The binder covers a patch of a seed-plant PLAT domain-containing protein that is built mostly from loops. One stretch presents tryptophan, isoleucine and methionine side by side, with a lysine and an arginine nearby, while another offers a second tryptophan, an aspartate and a serine.

The target: MGTRVNDHHLLFFFALILSSAIVAQSDDCVYTVYVRTGWIMKAGTDSIISLTLYSEDGDYMEISNLETWGGLMEDGHDYFERTNLDIFSGRGRCLKTAVCAMNLTSDGSGPHHGWYCDNVEVTSTGAHISCAQKQFSVGQWIALDSPPYELTAIRNECPSDLKNHRKDQQQQQIPSDLGHLTDT

The starting minibinder, 70 residues long: MKIKGKEVEIEIEKNKYSDDPDSYIAQMVIENKDGKRLGELNYKDVKLDKDLPKVLKKIAKKIIEVLEKN

All structures and binding outcomes here come from a predictive model, and none has been measured.

At the outset the binder lays a β-sheet over the target's Trp39, Ile40 and Met41, with glutamates pairing with target Lys42 and Arg82. Each design is compared with its parent, the best binder so far.

The first design is Arg37Glu/Glu40Met. The binder's loop residue Arg37 rests on target Trp141, forms a salt bridge with Asp145 and hydrogen-bonds to Ser146, while its Glu40, on strand 4, hydrogen-bonds to that same tryptophan. The pair is expected to hurt. The binder can no longer be placed reliably. An acid facing target Asp145 may be repelled, but either swap could be responsible.

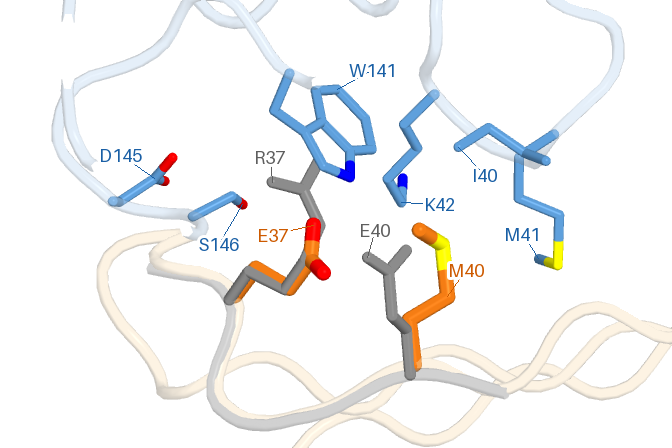
Arg37Glu/Glu40Met laid onto the parent's pose near target Trp141, Asp145 and Ser146, with old side chains gray, new ones orange and target residues blue. Here and below, any dashes link polar atoms that lie close in one sampled model; the discussion ignores those that don't recur across predictions.

Ile25Asp/Arg37Tyr changes the same arginine along with a strand 3 isoleucine that lies against target Trp39. Predicted binding is about level, and the parent stays. In a shifted pose, Asp25 still meets target Trp39, and Tyr37 lies along target Asp145, Ser146 and Pro147. The ring's packing may make up for the arginine's lost polar bonds.

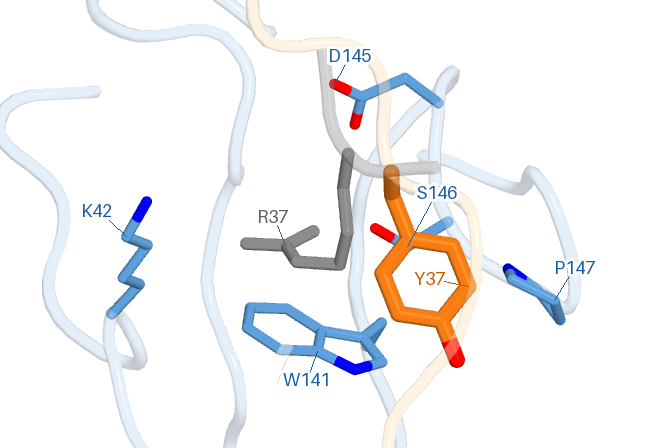
Arg37Tyr with target Trp141, Asp145, Ser146 and Pro147.

In Ile25Leu/Glu31Trp, both on strand 3, the old residues touch target Trp39 and form a salt bridge with target Lys42, respectively. These swaps are expected to help, and both are carried forward. Leu25 stays on target Trp39, while Trp31 only grazes target Lys42 and Asp145. The binder resettles, so that its Arg37 makes a backbone-to-backbone hydrogen bond with target Asp145 and its Lys36 reaches target Tyr149, although its Glu11 loses target Arg82. The gain may come from this new seating, and neither swap can claim it alone.

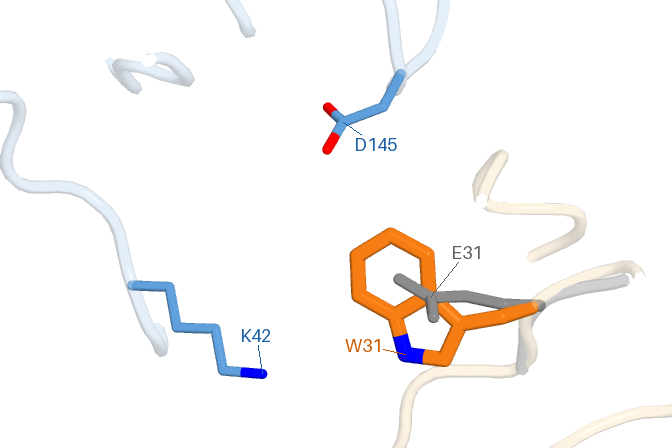
Glu31Trp with target Lys42 and Asp145, the old binder laid onto the new pose.

Lys33Glu reverses the charge of a binder loop residue that has no lasting contact with the target. The prediction is that it helps, so it joins the parent. Glu33 finds no steady partner either. Elsewhere, binder Glu13 gains target Met41, and binder Gln27 lets go of target Trp39, Ile40 and Arg82. These contacts do not explain the improvement.

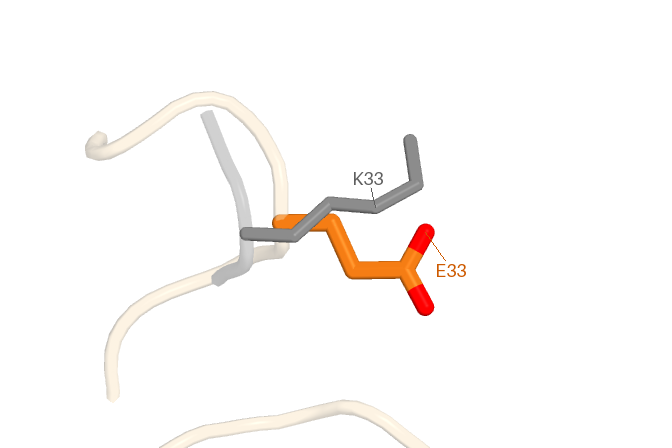
Lys33Glu, with no target residue near enough to draw.

Lys36Ile replaces a loop lysine lying against target Asp145 and Tyr149. This is expected to hurt. Isoleucine touches the same residues, so the missing ingredient may be the positive charge near the aspartate.

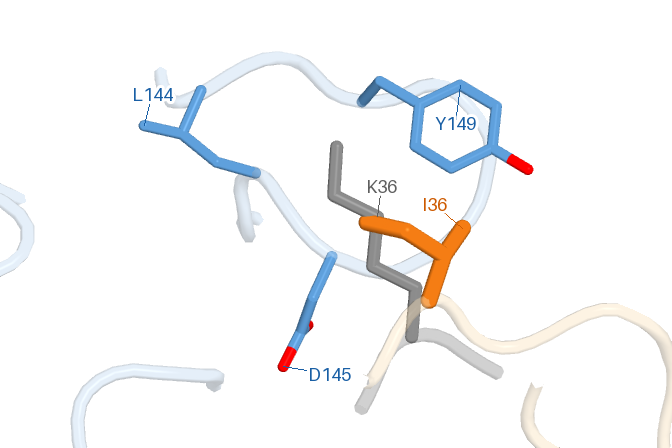
Lys36Ile with target Leu144, Asp145 and Tyr149, the old binder laid onto the new pose.

Gln27Asn/Lys36Ile repeats that swap and also shortens a strand 3 glutamine that touches target Met41. Together they are expected to hurt badly. Both new residues keep the old partners, but the pose moves, and binder Glu13 leaves target Met41. The loss is larger than with Lys36Ile alone, which suggests that the shorter amide adds a cost in this setting.

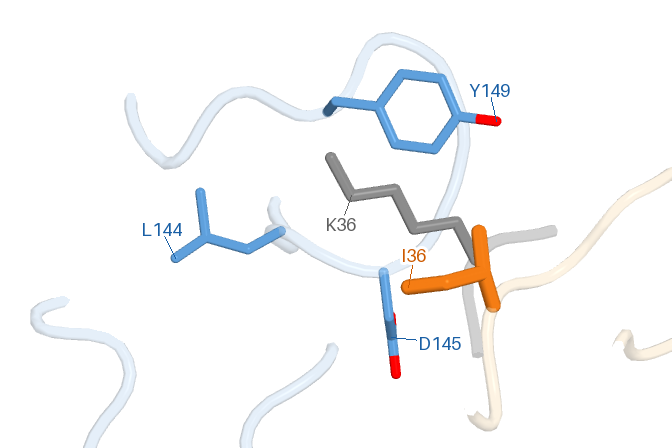
Lys36Ile in the double swap, with target Leu144, Asp145 and Tyr149.

Gln27Asn by itself isolates the change over target Met41. It too hurts predicted binding, though less than the pair. Asn27 still reaches the methionine, but binder Lys36 slips off target Asp145 and binder Arg37 loses a backbone hydrogen bond to target Tyr149. Shortening this side chain may disturb how the nearby loop sits.

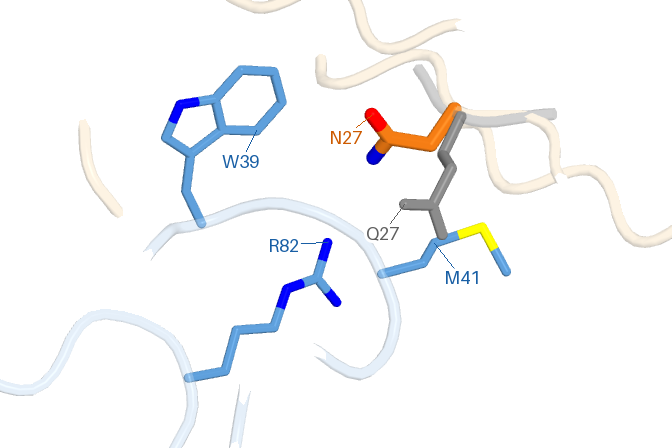
Gln27Asn with target Trp39, Met41 and Arg82, the old binder laid onto the new pose.

Gly35Asp gives a side chain to a loop glycine that just brushes target Asp145. The expected harm is large. Asp35 makes equally little contact. The loop may need a backbone shape that glycine adopts easily, or the two aspartates may repel each other.

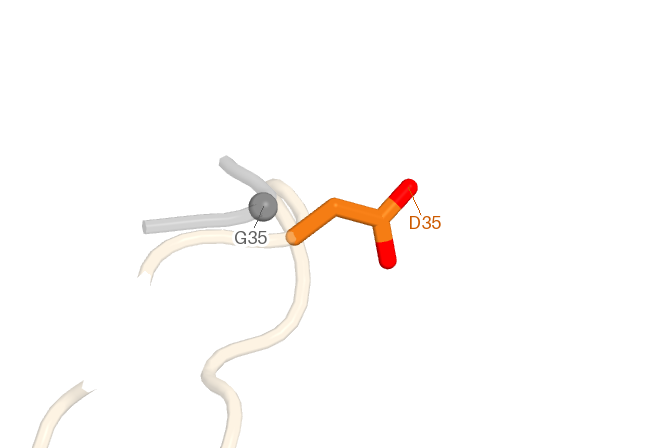
Gly35Asp, with no target residue within drawing range.

On strand 2, Glu11Ser trims a glutamate that leans on target Met41. The model expects this to hurt. Serine still touches the methionine, but the binder shifts and its Glu13 loses hold of that residue. A longer side chain probably covers the methionine better, and an acid may suit the basic surroundings.

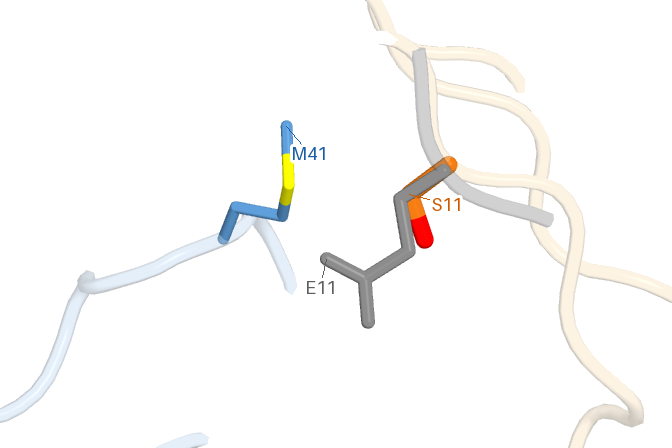
Glu11Ser with target Met41, the old binder laid onto the new pose.

Ala26Arg alters a strand 3 alanine in only glancing contact with target Met41. It is predicted to hurt severely, and no dependable pose emerges. Side chains alternate along a strand, and binder positions 25 and 27 face the target, so position 26 probably points into the binder's own core, where a long, charged arginine would fit poorly.

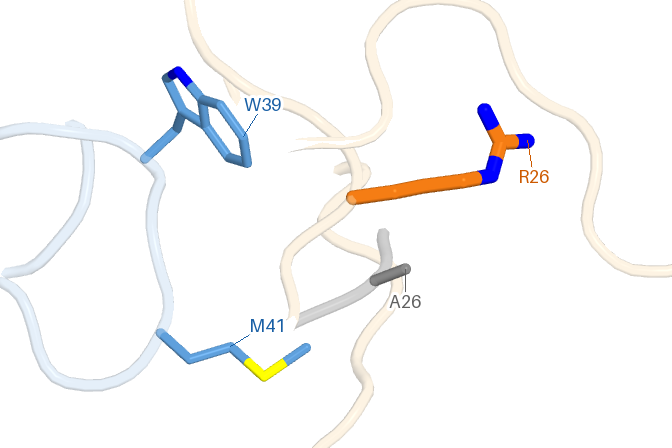
Ala26Arg laid onto the parent's pose, with target Trp39 and Met41.

Leu38Gly removes a strand 4 side chain that skims target Tyr149. Expected binding is hurt. Gly38 has no steady contact, and the pose shifts. Since the leucine offered the target so little, the likelier cost is a less stable strand, glycine being a poor sheet former.

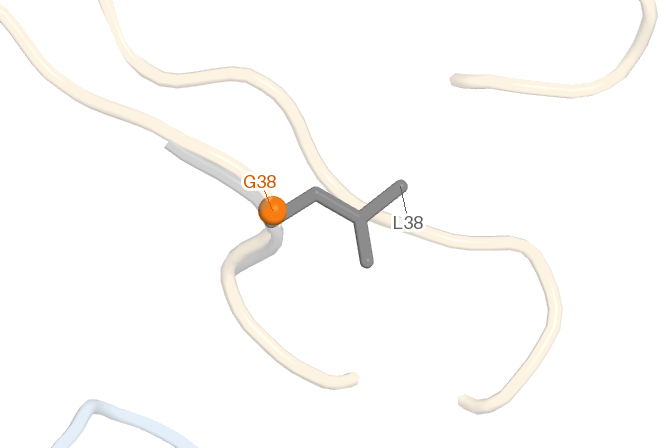
Leu38Gly, the old binder laid onto the new pose, with no target residue close enough to show.

Further along strand 4, Asn42Tyr enlarges a residue sitting against target Trp39 and Ile40. This swap is expected to hurt a great deal. Tyr42 keeps those partners, adds target Leu178 and makes a backbone hydrogen bond with target Gly179. Meanwhile binder Arg37 loses its backbone bonds to target Asp145 and Tyr149. The new contacts seem to be worth less than the loop's hold.

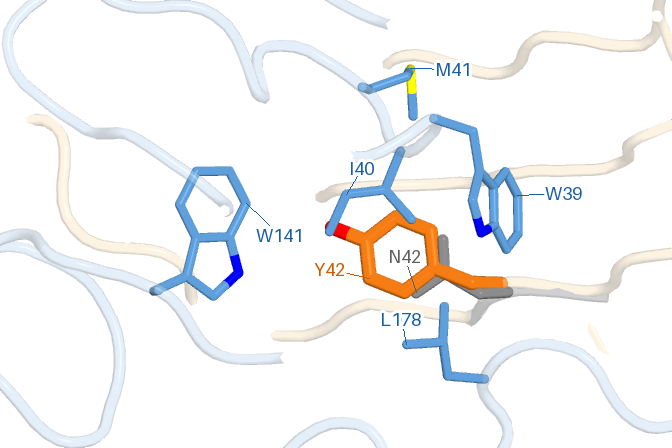
Asn42Tyr with target Trp39, Ile40 and Leu178, the old binder laid onto the new pose.

Gln27Leu/Val29Asp returns to strand 3, where the parent's glutamine touches target Met41 and its valine has no steady partner. The combination is expected to help and becomes the parent. In an adjusted pose, Leu27 spans target Trp39 and Met41, while Asp29 touches that methionine and forms a salt bridge with target Lys42. Binder Lys36 trades target Tyr149 for a hydrogen bond to the backbone of target Leu144. A greasy side chain on the greasy patch and an acid beside the lysine both make chemical sense, but their shares cannot be separated.

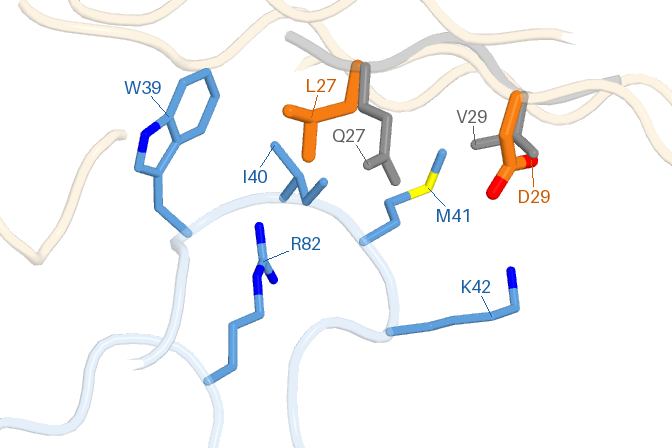
Gln27Leu/Val29Asp with target Trp39, Met41 and Lys42, the old binder laid onto the new pose.

Glu11Ile/Lys54Gln changes the glutamate on target Met41 and a helix lysine with no stable target contact. The design is expected to hurt. Ile11 still meets the methionine and Gln54 stays out of the interface, so the contacts offer no explanation. As with Glu11Ser, losing the acid may matter, though the helix swap could contribute.

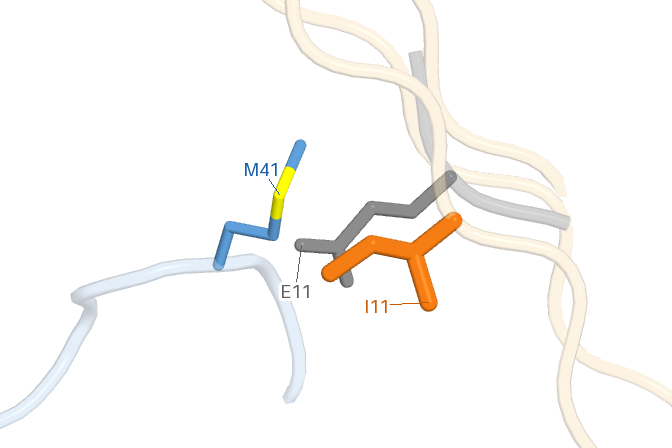
Glu11Ile beside target Met41.

Trp31Glu restores the starting residue at a position where the tryptophan now rests against target Asp145. The reversal hurts in the prediction, so Trp31 stays. Glu31 recovers its salt bridge with target Lys42, but binder Lys36 leaves target Leu144 and Asp145 for Tyr149. The tryptophan may help seat that loop, and another acid may add little when binder Glu9 and Asp29 already pair with the target's lysine.

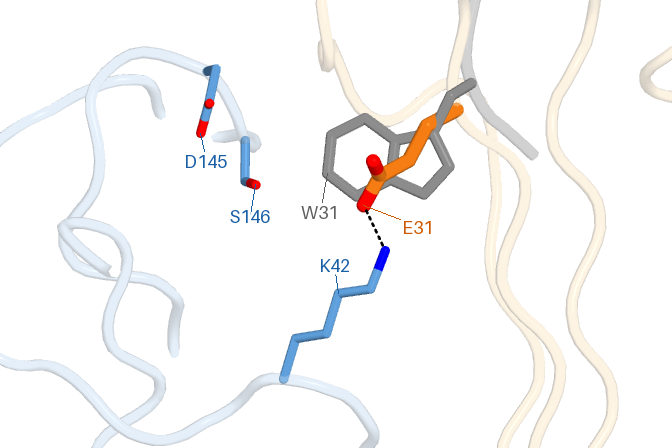
Trp31Glu with target Lys42, Asp145 and Ser146.

The best design overall carries Ile25Leu/Gln27Leu/Val29Asp/Glu31Trp/Lys33Glu and is predicted to bind far better than the start.

Its sequence: MKIKGKEVEIEIEKNKYSDDPDSYLALMDIWNEDGKRLGELNYKDVKLDKDLPKVLKKIAKKIIEVLEKN

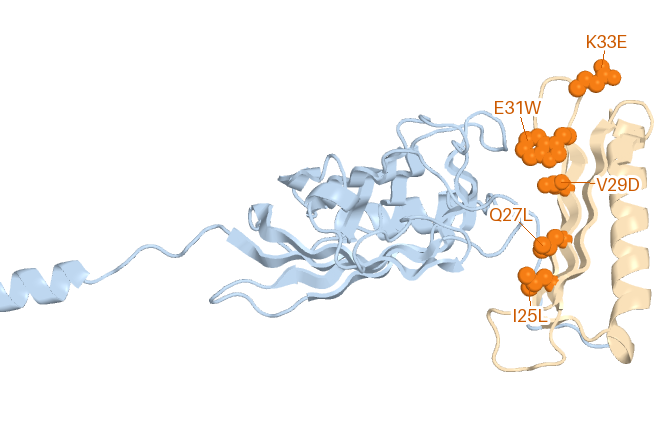
The whole final complex, target pale blue and binder pale orange, with side chains that differ from the start as orange spheres.

Against this target, the predictions favor a sheet with a hydrophobic center and an acidic rim. Binder Leu25 and Leu27 cover target Trp39 and Met41, with binder Asn42 and Lys44 flanking the tryptophan and Glu11 on the methionine. Acids at binder positions 9 and 29 meet target Lys42, and the one at 13 meets target Arg82. Along the target's stretch from Trp141 to Ser146, the favored binder has a bulky Trp31, a basic Lys36 and Arg37 that hydrogen-bond to the target's backbone, and Glu40 to accept a hydrogen bond from the target's tryptophan. Glutamate is also preferred to lysine at binder position 33, for reasons the contacts leave open.

In the binder, the predictions argue against shortening position 27 to asparagine, removing the charge at 11 or 36, and combining Glu37 with Met40. They also favor keeping Ala26, Gly35 and Leu38, which hardly meet the target but may maintain the binder's shape, and avoiding a large ring at 42, even though it reaches more of the target.